The target is a nucleotidyltransferase family protein from a Bacteroidota bacterium: MGINVDTNILSSRDRMILNKINFAGRFEALSRQHPIRPDLDLLMILDFDLTKEILESFGYKIRYFRSERFFQATEKRDGYEFKFNIALEYGQVELIWAVFRDKKLVRPLSRIWMGLYGLLMNVPREQVPLYPFFGDYDELEAVLRESFSLWEDFKREFLAEYPKPM

The starting nanobody, numbered sequentially along its chain: QVKLQESGGGLVQPGGSLRLSCASSVPISSLLVLGWYRQAPGKQRELVAGINDDGQTYYADSVKGRFTISRDDAKNTVFLQMNSLTTEDTAVYYCNALGFYDGRSTLYWGQGTQVTVSS

Modelled complex:
Amino acid sequence: MGINVDTNILSSRDRMILNKINFAGRFEALSRQHPIRPDLDLLMILDFDLTKEILESFGYKIRYFRSERFFQATEKRDGYEFKFNIALEYGQVELIWAVFRDKKLVRPLSRIWMGLYGLLMNVPREQVPLYPFFGDYDELEAVLRESFSLWEDFKREFLAEYPKPM
Amino acid sequence: QVKLQESGGGLVQPGGSLRLSCASSVPISSLLVLGWYRQAPGKQRELVAGINDDGQTYYADSVKGRFTISRDDAKNTVFLQMNSLTTEDTAVYYCNALGFYDGRSTLYWGQGTQVTVSS
């Protein structure tokens, strides 16, 4: 933490973690398979109860943060705290994960997925894939299933590379 | 900040035609999707037609075959050609766009233009 000169640079270790889980390829696939489309009703009112039921069906305890308007899954493992925030406005699935060590963010891995992609691939914003979109709840479930699968892979590989806190 | 301005609404007889325009303050090539919604008195605003940057289009079943959405990137304008109008098409028509700026998606709306189909 205190020895990093620039918190927006991925270390060799962090790049290895992301490459091993194929973060970029899996995010690209989510974006390509679930694009913004002209038939999506951007005024669709989210069915909150159904959405929470879907999220909980993956086995996570889900909190909703009303002021910030996102759902959050949290897991504590091996002295780290992992959080996955999911915002669903305008039919988008905005994906953000974070890792904490001693209540401090582990940077730069703790970040919005579009930003993490941009760092990993070293590309300008216009070349970064958009978040996936959903047009119905079957599609939302499909997007979330892969997103949580990627989060599980990330947690596993992170813990394999990062030392346990004392 | 994106501004959208509709024009071309008005009073028309059943069977008539109107062409709505929506001028954008930014290049429409920078917007993810553009569309037209409408809101009849006492009803919810509904999606009527949409177009993305690849030129793919969508039409609600109630307007399919009668309405055509198009875009002119050089003029930063999207159009809705409305033919064979009926009284059920009476509504305020809103242009909208989804933009992506500074890592954030934002939904922009025009102020609306009234279309009245009446004998």

All structures here were predicted, and the outcomes come from scoring their interfaces rather than from measuring binding.

## Trial 1: CDR2 and CDR3

Y58F+L98V+G103T scored below the starting design. The edits removed a hydroxyl, shortened a hydrophobic side chain and restricted a flexible glycine position. Neither nanobody could be placed reliably on the target, so contacts could not explain the drop, and the start remained the current lead.

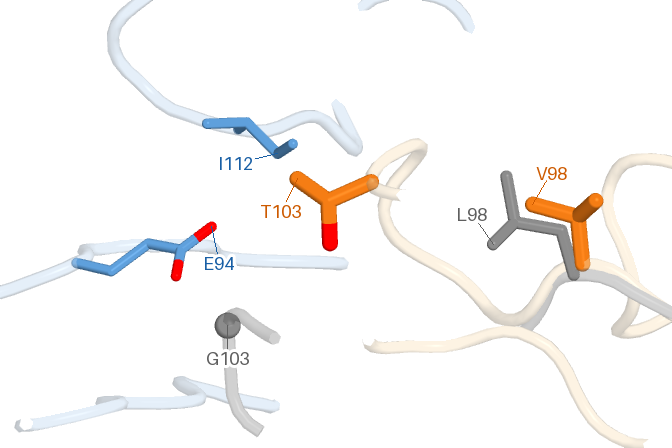
G103T and L98V near target E94 and I112, with the old binder overlaid on the new pose, old side chains gray, new ones orange and target residues blue. The close-ups each come from a single predicted structure, whose polar contacts are dashed; the text follows the consensus of the predictions, so the two can differ.

## Trial 2: CDR2 and CDR3

With Y58L+N96D+D102G, predicted affinity decreased. CDR2 lost an aromatic ring, while CDR3 gained an acid at one position and lost one at another. The binding position stayed uncertain, leaving the cause unknown.

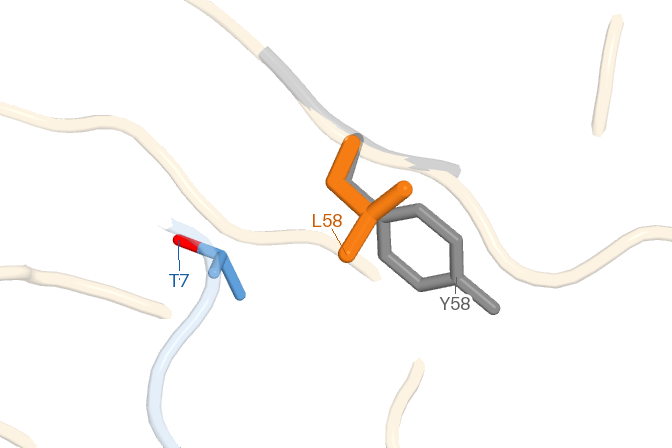
Y58L near target T7, with the old binder overlaid on the new pose.

## Trial 3: CDR1 and CDR3

V33F+L98W+S105T ranked below the current lead. All three side chains grew, two into aromatics, but the added hydrophobic surface produced no dependable interface.

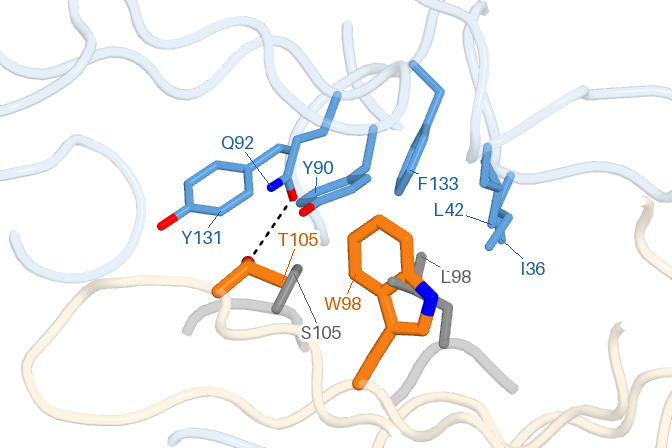
L98W and S105T with target I36, L42, Y90, Q92, Y131 and F133.

## Trial 4: CDR2 and CDR3

Y58A+D102N+S105D lowered predicted affinity. The edits trimmed the binder's tyrosine to a methyl side chain and moved a negative charge along CDR3. There were again no trustworthy contacts to interpret.

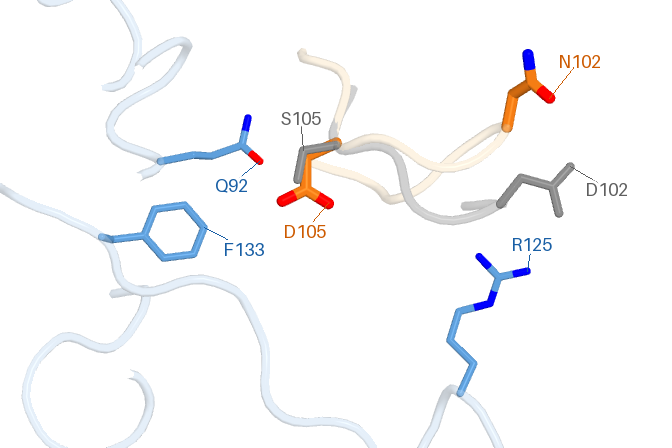
S105D and D102N with target Q92, R125 and F133.

## Trial 5: CDR2 and CDR3

The pair Y58R+G103D scored below the current lead. Charged residues can form salt bridges, but cost desolvation energy if buried without partners. The placement was too uncertain to show whether either applied.

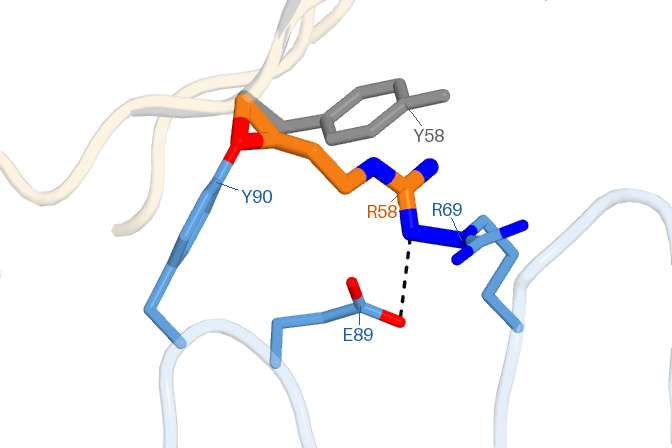
Y58R near target R69, E89 and Y90, with the old binder overlaid on the new pose.

## Trial 6: CDR3

F100L left predicted affinity essentially unchanged. Exchanging an aromatic ring for a smaller, branched hydrophobe did not settle the nanobody on the target, and the edit was not kept.

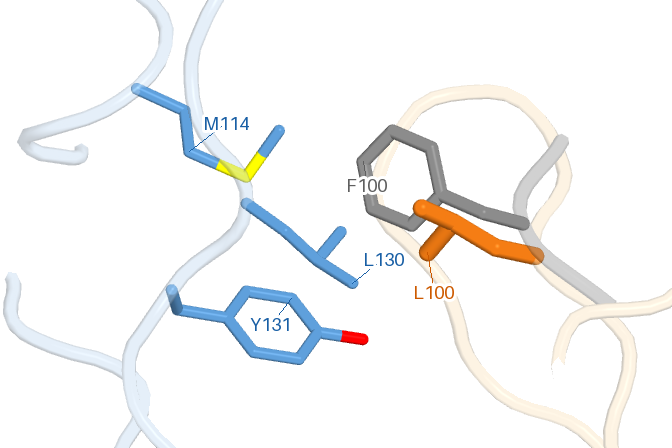
F100L with target M114, L130 and Y131.

## Trial 7: CDR2

Predicted affinity decreased with Q56W. A large indole replaced a polar amide, but neither version docked convincingly enough to reveal why.

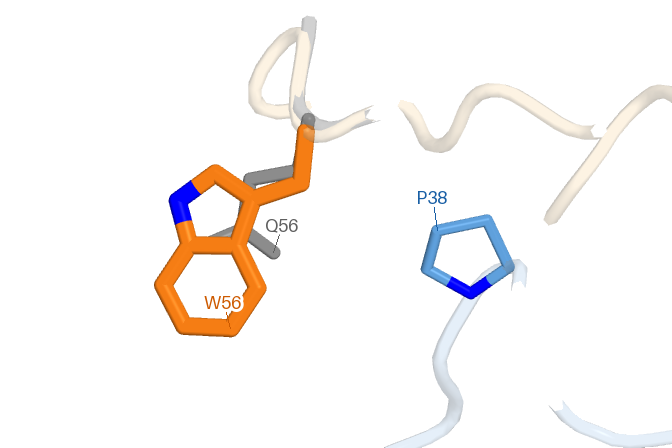
Q56W beside target P38.

## Trial 8: CDR2 and CDR3

I51L+G103F+L107R came in below the current lead, still the starting design. The set reshaped one hydrophobe, added a ring and replaced another hydrophobe with a charge. The pose remained unresolved, and the loss could not be assigned to one edit.

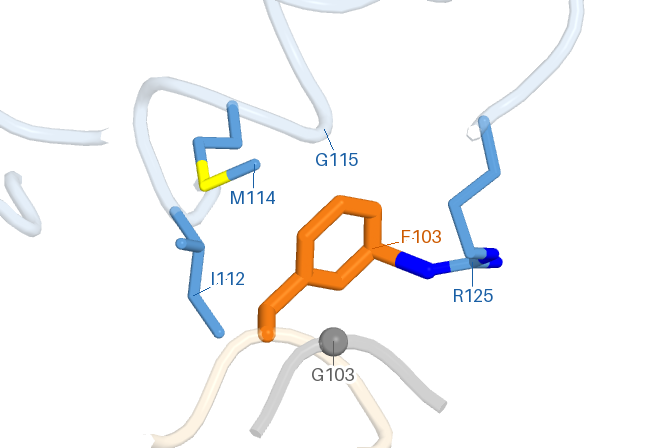
G103F with target I112, M114, G115 and R125.

## Trial 9: CDR2

G50D+N52G+Y58R decreased predicted affinity. It added two charges and relocated a glycine, potentially altering the loop's shape, but yielded no credible arrangement on the target.

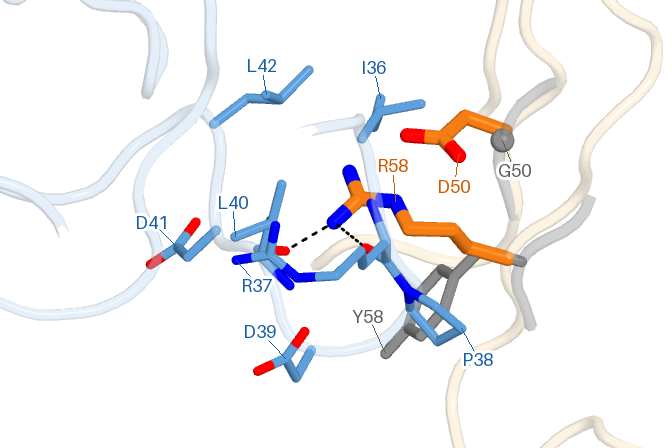
Y58R and G50D near target I36 through L42, with the old binder overlaid on the new pose.

## Trial 10: CDR3

F100L+G103F scored above the starting design and became the current lead. A well-defined complex now appeared. Binder L100 rested against target M114 and made a backbone hydrogen bond to target R125, while binder F103 lay against target I112, M114, G115 and R125.

Since F100L alone had been neutral, G103F made the difference on that background. Its ring probably supplied an anchor that glycine could not, covering hydrophobic side chains and the surface left open by the target's glycine. G103F had also appeared in trial 8, so it may have needed L100, or been undermined there by the accompanying edits.

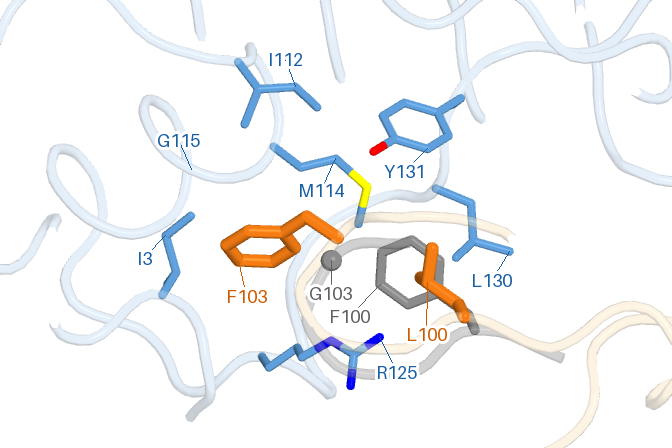
G103F and F100L with target I112, M114, G115, R125, L130 and Y131.

## Trial 11: CDR2

With N52T+D54R+Q56D, predicted affinity increased, and all three were carried forward. Binder N52 had contacted target P38, whereas T52 reached both R37 and P38. Binder residue 56 stayed against target P38, and residue 54 had no consistent partner before or after. Threonine's methyl group may have suited this loop, although the rearranged charges could also have contributed.

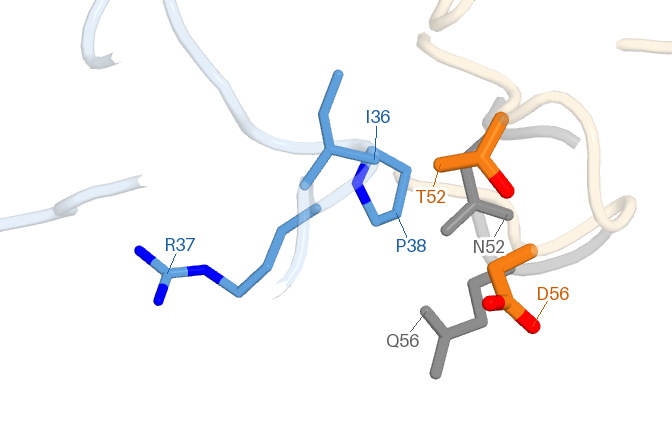
N52T and Q56D with target I36, R37 and P38.

## Trial 12: CDR3

A97I scored far below the current lead and was dropped. Binder A97 had made no persistent target contact, yet with isoleucine the complex was no longer reliably predicted. This residue sits at the base of CDR3, where extra bulk may have disturbed the loop's support.

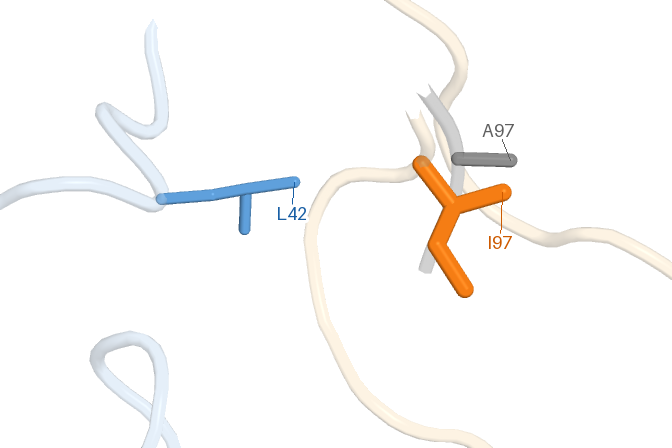
A97I near target L42, with the variant overlaid on the earlier design's pose.

## Trial 13: CDR2

Y58G brought a large increase in predicted affinity and was kept. Binder Y58 had pressed against target P38 and D39, which glycine only grazed. Less contact was therefore favorable, perhaps because the ring had crowded the target loop or because glycine freed the binder's backbone. Earlier replacements here, including the small alanine, had come with other edits and without a settled pose, so they could not test either idea.

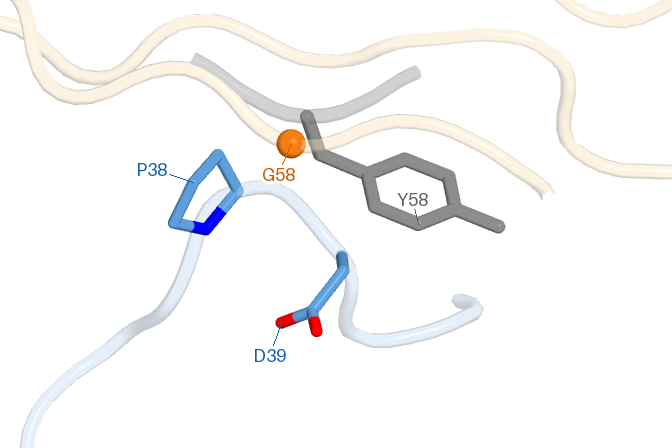
Y58G beside target P38 and D39.

## Trial 14: CDR1 and CDR2

L32V+V33I+D53Y scored above the current lead and replaced it. Binder residue 32 kept its contact with target L130 and added I36, while residue 33 kept target I36 and added P38. Binder D53 had lacked a regular partner, but Y53 met both I36 and L130 of the target.

Elsewhere, binder T52 gained contact with target I36, R104 reached target I112, and S105 formed a backbone hydrogen bond to target E94. Fuller coverage of the hydrophobic patch plausibly helped seat the whole nanobody, though no single edit could be credited.

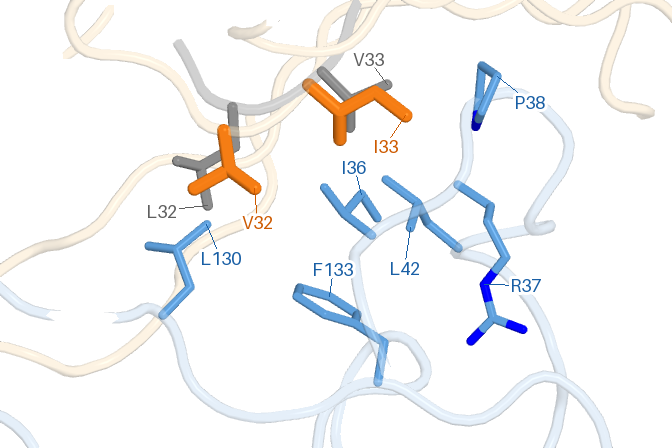
V33I and L32V with target I36, R37, P38, L42, L130 and F133.

## Trial 15: CDR2

Predicted affinity fell sharply with G50L+I51W, and neither edit was retained. Binder L50 leaned on target P38, which glycine had only brushed, while W51 lost isoleucine's faint contact with that proline. Three other interactions vanished: binder V32 with target I36, binder I33 with target P38, and the hydrogen bond from binder Y37 to target D41. The added bulk probably displaced the target loop or distorted CDR2, with either edit potentially responsible.

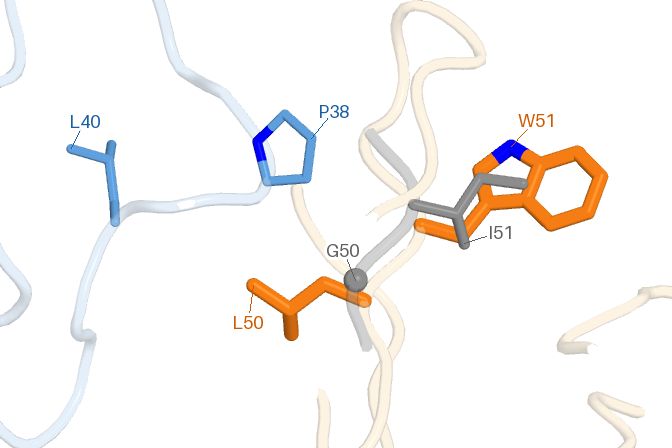
G50L and I51W with target P38 and L40.

## The final design

The best design came from trial 14 and carried L32V+V33I+N52T+D53Y+D54R+Q56D+Y58G+F100L+G103F. It scored far above the start and had a confidently predicted interface.

Its sequence: QVKLQESGGGLVQPGGSLRLSCASSVPISSLVILGWYRQAPGKQRELVAGITYRGDTGYADSVKGRFTISRDDAKNTVFLQMNSLTTEDTAVYYCNALGLYDFRSTLYWGQGTQVTVSS

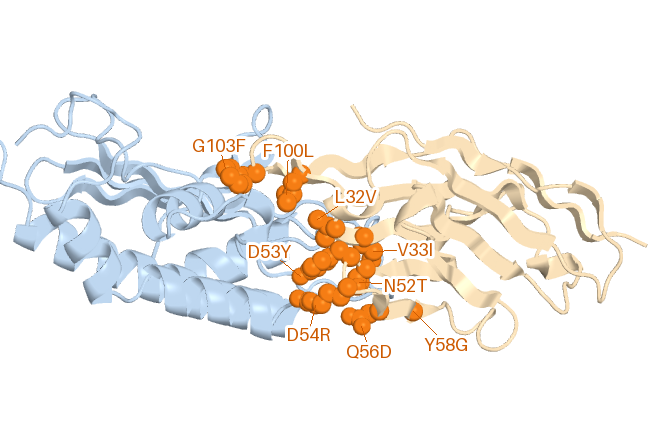
The final complex, with the target pale blue, the binder pale orange and side chains that differ from the start as orange spheres.

## What the predictions favor

The predictions favor hydrophobic coverage of two target patches. At target I112, M114, G115 and R125, they favor an aromatic ring at binder position 103 alongside leucine at 100. Around target I36, P38 and L130, they favor branched side chains at binder positions 32, 33 and 52, with tyrosine at 53.

Unedited residues completed the modelled interface and appear worth preserving. Binder R104 formed a salt bridge with target E94, and binder S105 hydrogen-bonded to target Q92 and E94. Binder L98 covered target Y90 and F133, while binder L107 covered target L42 and Y90. In the framework, Y37 hydrogen-bonded to target D41 and the backbone of L42, and joined binder R45 and W109 against target L43. Binder L47 met target D39.

The predictions also favor leaving room beside target P38 and D39, with glycine at binder position 58. They argue against enlarging binder positions 50 and 51 together, and against replacing the small alanine at 97 with a bulky residue such as isoleucine.